# Substitutions at the interface between a minibinder and a DUF2023 protein

The target is a bacterial DUF2023 domain-containing protein, possibly represented by a single domain: MDDGVKKSFIKYNYELFAHHLYELDKGLRHLVLHTAPIEVVDDMIRKLKKNDVPFHIQELSCGKINLFFGERECVETIKKFKNKALNKYTPEEDFILGILLGYDPLKQTKRYLKFKNACLAIEKYEKDEMNIY

The starting minibinder has 94 residues: GGLFMENTFSVYIKDDEKTVAVVNENTNETLVFSSIEAFVDYVKKNGLDKKIRLREVGVYSKSGSDKDLEEIKENFIKYLKEEFGDDLEFDDYR

The site is largely helical. The binder's strands lie against the target from Arg111 to Glu126, where Phe115, Ala118 and Ile122 offer nonpolar surface between charged side chains. Its second helix meets target Asn87 and Lys88, and its C-terminus reaches target Asp94 and Tyr103.

Structures and binding outcomes alike are computed here, not measured. Each mutant is made from, and compared with, the incumbent, the best design so far. Substitutions always refer to the binder.

## 1. p.Tyr93Trp

Tyr93, in the binder's terminal loop, rests against target Lys107. With tryptophan, the mutant scores level with the starting design, which stays. The larger ring meets the same lysine and apparently adds little.

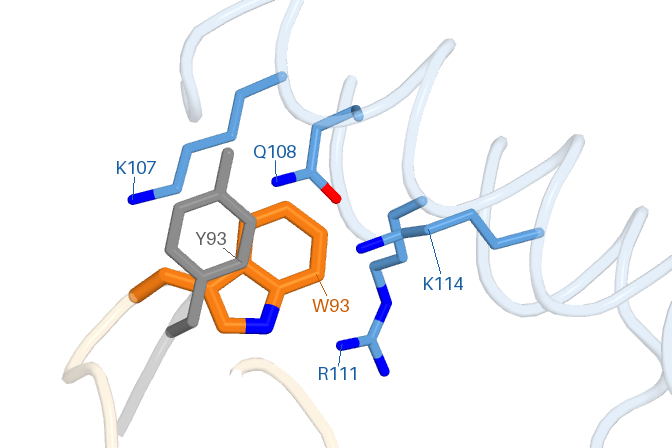
p.Tyr93Trp with target Lys107 and Arg111, showing the old side chain in gray, the new in orange and target residues in blue. These views use one predicted model apiece and draw its polar contacts as dashes; some don't hold up in repeat predictions, and the text doesn't count them.

## 2. p.Glu25Arg and p.Asp66Thr

In the binder's loops, Glu25 forms a salt bridge with target Lys114, while Asp66 grazes target Lys88. The double mutant is predicted to bind worse. Arg25 puts positive charge beside Lys114, and Thr66 has no stable contact. Repulsion is a plausible cause, although neither substitution is tested alone.

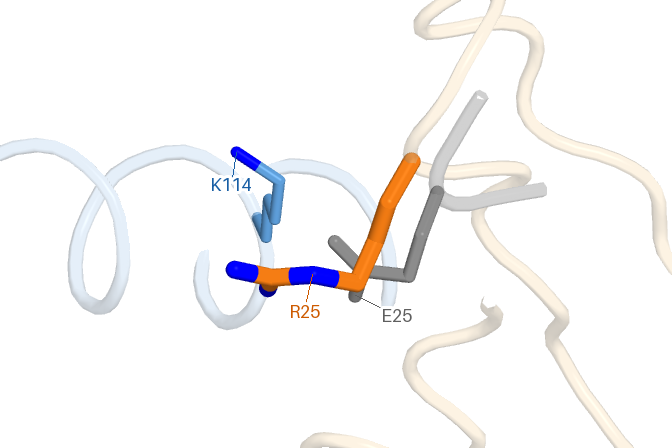
p.Glu25Arg beside target Lys114.

## 3. p.Thr19Asn and p.Arg55Asn

Binder loop residue Thr19 lies against target Ile122 and Tyr125; Arg55 only brushes target Lys114. This mutant scores below the incumbent. Its placement on the target is uncertain, so contacts cannot explain the loss.

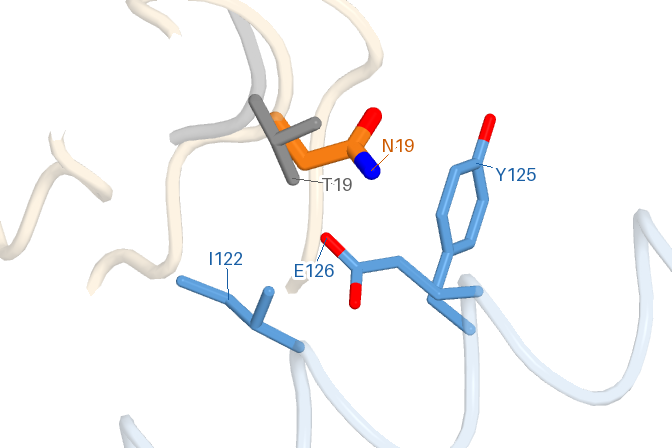
p.Thr19Asn with target Ile122 and Tyr125.

## 4. p.Tyr60Arg and p.Arg94Asp

Binder strand residue Tyr60 covers target Cys119 and Ile122 and hydrogen-bonds to Glu123. The binder's terminal Arg94 pairs with target Asp94. Predicted binding worsens when both are replaced, and no reliable arrangement emerges. Losing the ring, reversing the charge, or both could be responsible.

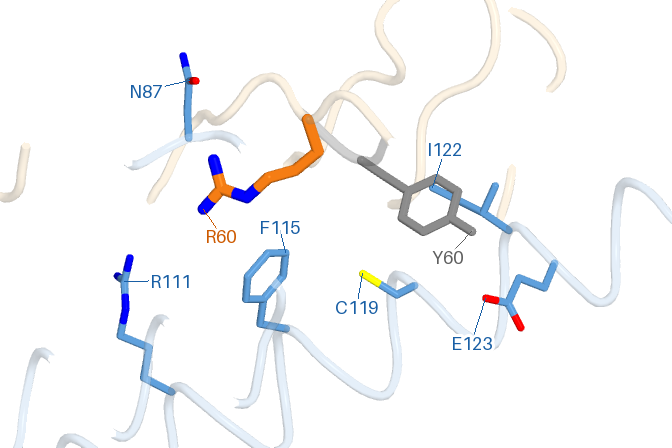
p.Tyr60Arg with target Cys119, Ile122 and Glu123.

## 5. p.Tyr12Ala

From the binder's first strand, Tyr12 presses on target Phe115 and Ala118. The alanine mutant scores below the incumbent and cannot be positioned confidently, suggesting that the ring helps seat the sheet on this nonpolar patch.

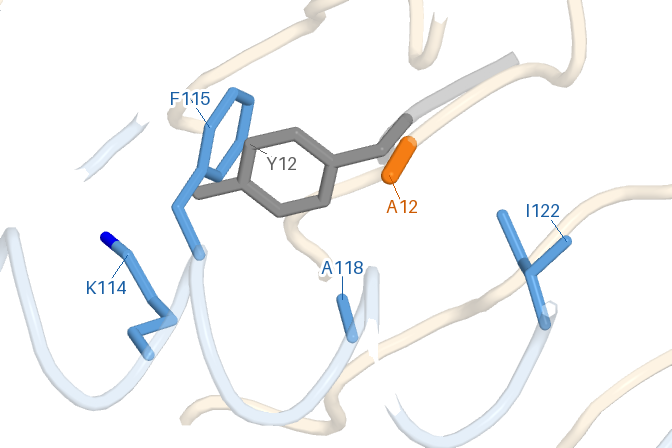
p.Tyr12Ala opposite target Phe115 and Ala118.

## 6. p.Asn28Leu

Asn28, on the binder's third strand, has no persistent target contact. The leucine mutant is predicted to bind better and becomes the incumbent. Leu28 lies against target Leu113 and Lys114, with a backbone hydrogen bond to Asn117. Elsewhere, binder Val23, Thr30 and Glu56 gain contacts. A nonpolar side chain probably extends the packed surface along the helix.

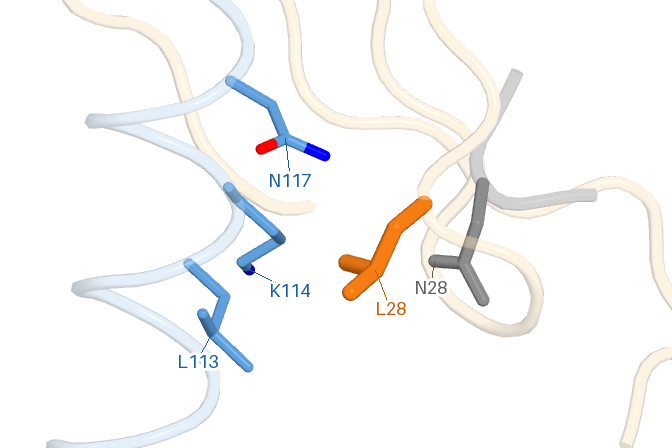
p.Asn28Leu with target Leu113, Lys114 and Asn117.

## 7. p.Val59Leu

Val59, on the binder's fifth strand, skims target Phe115. Leucine here scores below the incumbent. It reaches target Asn87, but binder Leu28 loses its contacts with target Leu113 and Asn117. The longer side chain may shift the sheet.

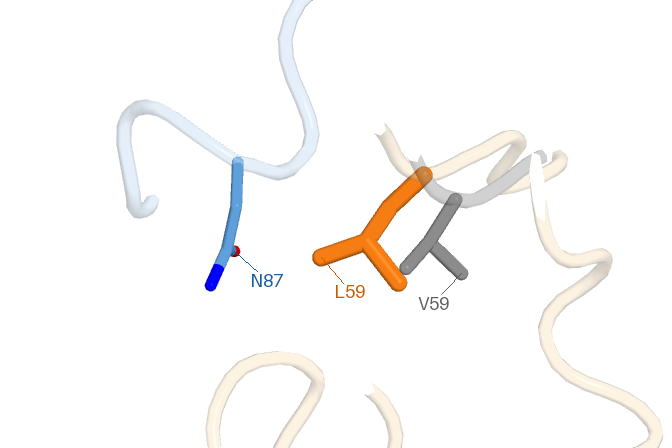
p.Val59Leu near target Asn87.

## 8. p.Arg94Trp

Binder Arg94 forms a salt bridge and a hydrogen bond with target Asp94, touches Leu97 and Tyr103, and sits near the like-charged Arg111. Tryptophan leaves predicted binding about unchanged and is not kept. Its packing against target Asp94, Leu97 and Tyr103, together with reduced repulsion, may offset the lost polar bonds.

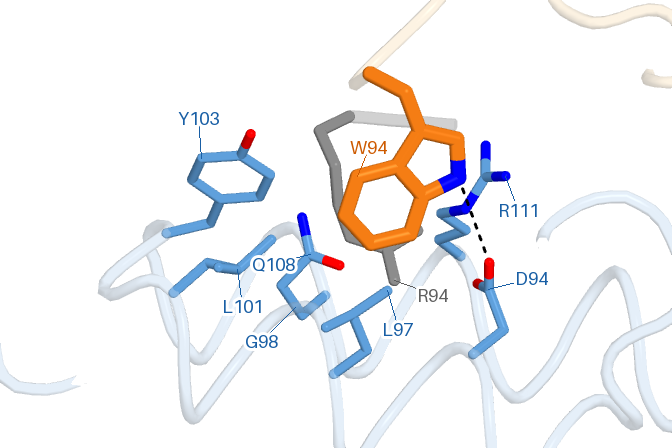
p.Arg94Trp among target Asp94, Leu97, Tyr103 and Arg111.

## 9. p.Lys62Arg

Binder loop residue Lys62 pairs with target Glu126. The mutant scores about the same, so lysine stays. Arginine preserves the salt bridge, suggesting that either positive side chain serves.

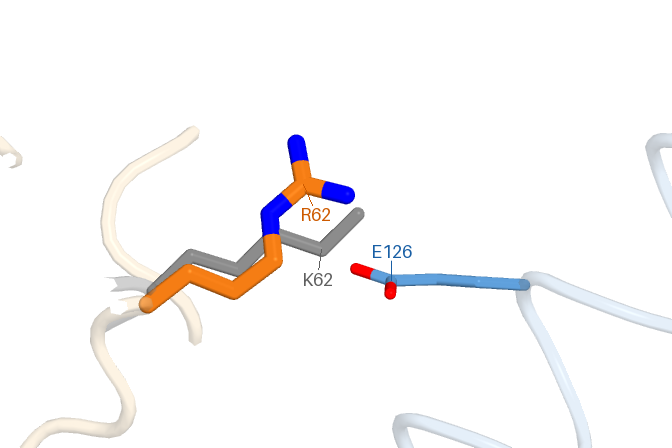
p.Lys62Arg beside target Glu126.

## 10. p.Tyr12His

Binder Tyr12 now contacts target Lys114, Phe115 and Ala118. With histidine, the design is predicted to bind worse. His12 retains only the latter two contacts, and binder Ser10 loses its hydrogen bond to Lys114. As with alanine, a smaller side chain seems to cover this patch inadequately.

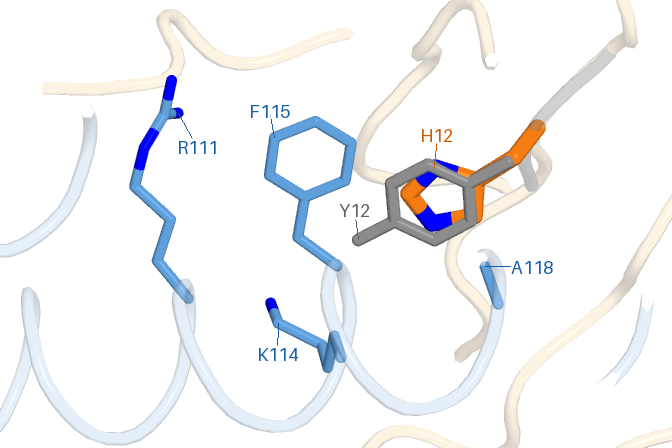
p.Tyr12His with target Lys114, Phe115 and Ala118.

## 11. p.Glu70Asp

In the incumbent, Glu70 of the second helix scarcely reaches target Asn87. Aspartate scores above it and is carried forward. Asp70 hydrogen-bonds to Asn87, perhaps because the shorter side chain positions its carboxylate more suitably in this background.

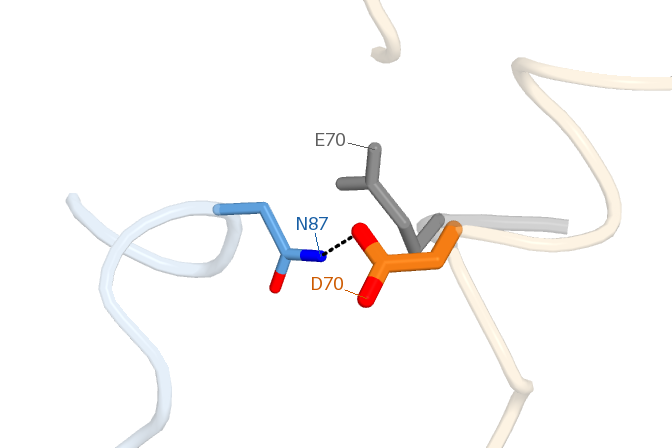
p.Glu70Asp beside target Asn87.

## 12. p.Glu25Trp

Binder Glu25 both lies against target Lys114 and pairs with its charge. The tryptophan mutant roughly ties with the incumbent and is set aside. Trp25 contacts target Lys110 and Lys114, while several other contacts rearrange. Packing along the lysines may compensate for the salt bridge, without the repulsion that arginine brings.

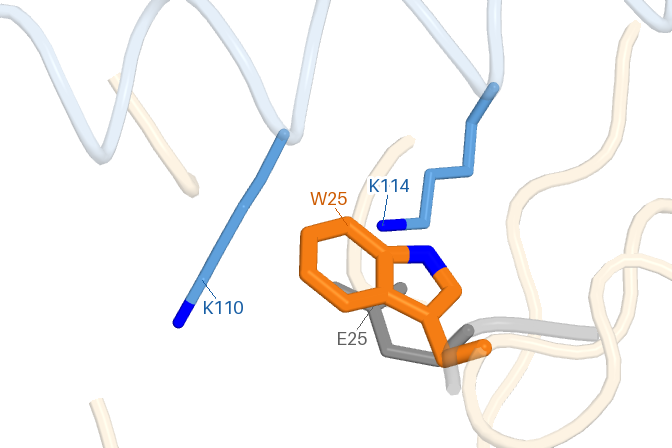
p.Glu25Trp with target Lys110 and Lys114.

## 13. p.Thr30Ala and p.Gly58Arg

On the binder's strands, Thr30 touches target Ala121, and Gly58 has no consistent partner. Together the substitutions are predicted to improve binding, and both enter the incumbent. Ala30 makes only glancing contacts. Arg58 forms a salt bridge with target Asp94 and lies on Phe115, despite nearby Arg111. Binder Glu25 and Leu28 also engage target Lys110. Arginine's reach, a closer fit allowed by alanine, or both may explain the gain.

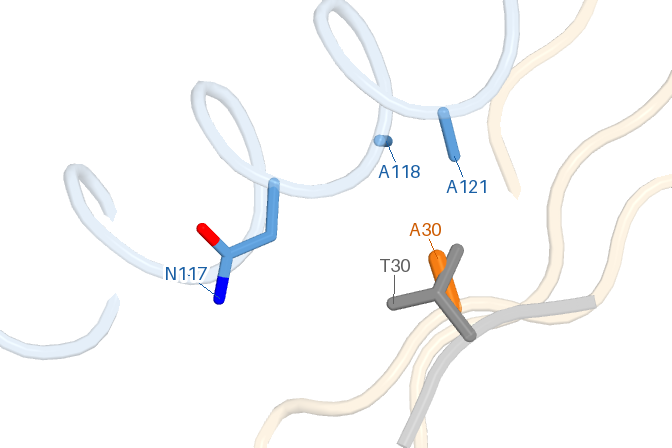
p.Thr30Ala opposite target Asn117, Ala118 and Ala121.

## 14. p.Leu28Asn

This reversion removes binder Leu28, which now touches target Lys110 and Leu113 and makes a backbone hydrogen bond to Asn117. The mutant scores far below the incumbent. Asn28 finds no lasting partner, and binder Ser10, Val23 and Glu25 lose interactions too. Leucine therefore appears to steady the surrounding interface.

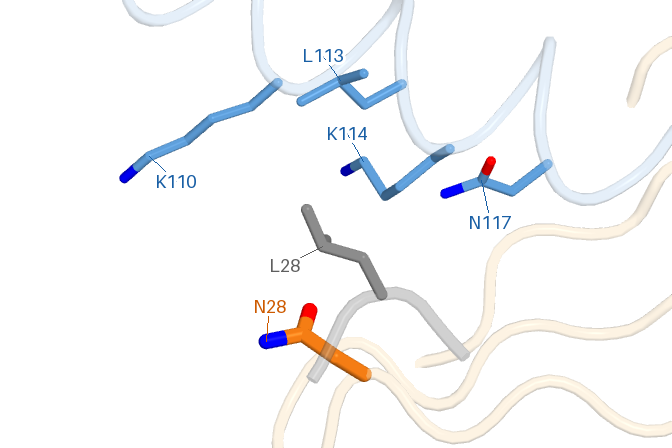
p.Leu28Asn with target Lys110, Leu113 and Asn117.

## 15. p.Ala30Val and p.Arg58Gly

Binder Ala30 brushes target Asn117, Ala118 and Ala121, while binder Arg58 engages target Asp94 and Phe115. Worse binding is predicted for this pair. Val30 packs against all three neighbours, but Gly58 makes no steady contact, and interactions with target Lys110 disappear. Because both positions change again, the loss of arginine cannot be separated from the bulk of valine.

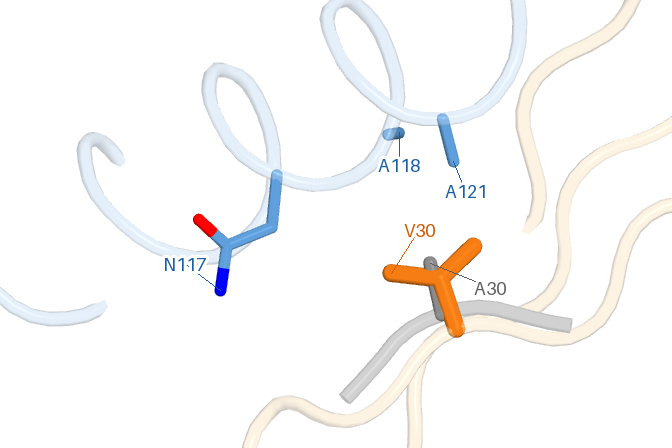
p.Ala30Val opposite target Asn117, Ala118 and Ala121.

## 16. p.Leu69Trp

Leu69, in the binder's second helix, sits against target Asn87 and Lys88. The tryptophan mutant scores below the incumbent. Its partners are the same, so the contacts leave this result unexplained.

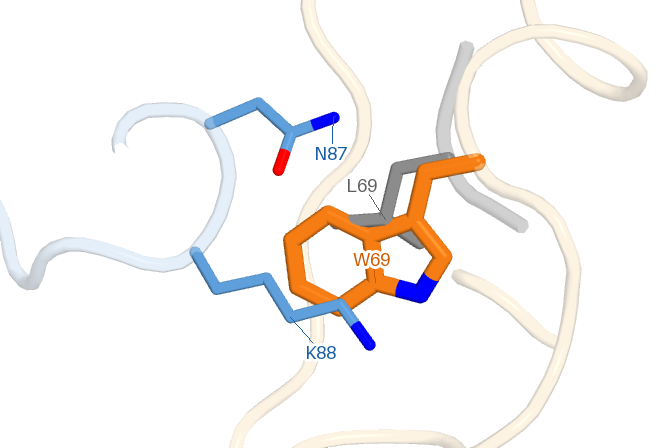
p.Leu69Trp with target Asn87 and Lys88.

## 17. p.Ser10Val

Ser10, on the binder's first strand, touches and hydrogen-bonds to target Lys114. The valine mutant is predicted to bind worse. Val10 keeps the packing but lacks a hydroxyl, and binder Thr19, Ala21 and Glu25 lose contacts. The missing bond or the added bulk may disturb the sheet's fit.

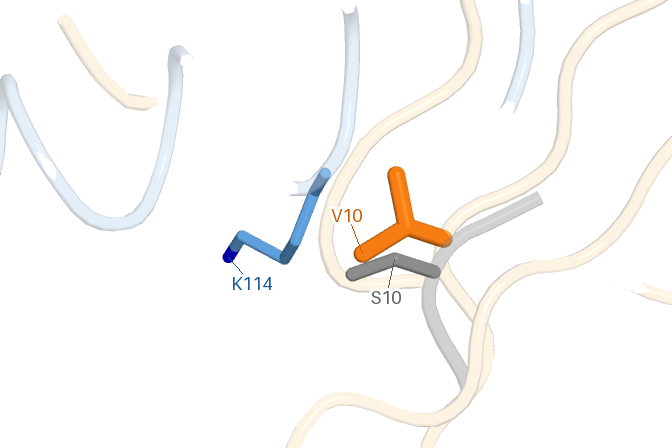
p.Ser10Val beside target Lys114.

## 18. p.Asp70Glu

Binder Asp70 hydrogen-bonds to target Asn87. Restoring glutamate makes little predicted difference, and the incumbent stands. Glu70 only grazes Asn87, so aspartate's earlier advantage may be marginal or depend on the other residues present.

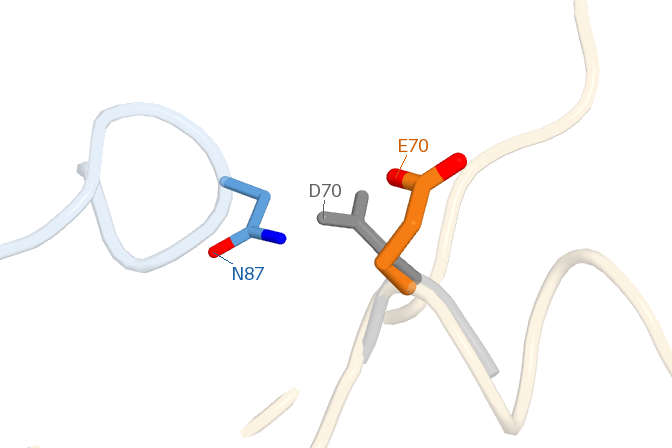
p.Asp70Glu beside target Asn87.

## The final design and the target's preferences

The best design, mutant 13, carries p.Asn28Leu, p.Thr30Ala, p.Gly58Arg and p.Glu70Asp. It is predicted to bind far better than the starting design, with a confidently modelled interface.

Its sequence is: GGLFMENTFSVYIKDDEKTVAVVNENTLEALVFSSIEAFVDYVKKNGLDKKIRLREVRVYSKSGSDKDLDEIKENFIKYLKEEFGDDLEFDDYR

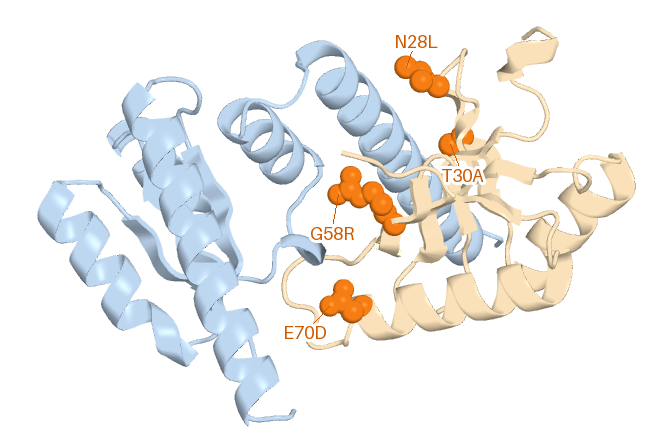
The final complex, with the target pale blue, the binder pale orange and side chains that differ from the start as orange spheres.

The predictions favor a sheet fitted closely along the target helix. The clearest preferences are for leucine at binder position 28, against target Leu113; a large aromatic residue, tyrosine, at 12, over target Phe115 and Ala118; and a small hydrogen-bonding serine at 10, beside target Lys114. Binder Ala30 and Arg58 are favored as a pair. Binder Thr19 and Tyr60 also line the interface, although their separate contributions are untested.

The binder's edges are more permissive, accepting glutamate or tryptophan at 25, lysine or arginine at 62, tyrosine or tryptophan at 93, and arginine or tryptophan at 94. Aspartate has an uncertain advantage at 70. The predictions disfavor shrinking residue 12, returning asparagine to 28, and the bulkier replacements tried at 10, 59 and 69. More tentatively, they argue against positive charge facing target Lys114.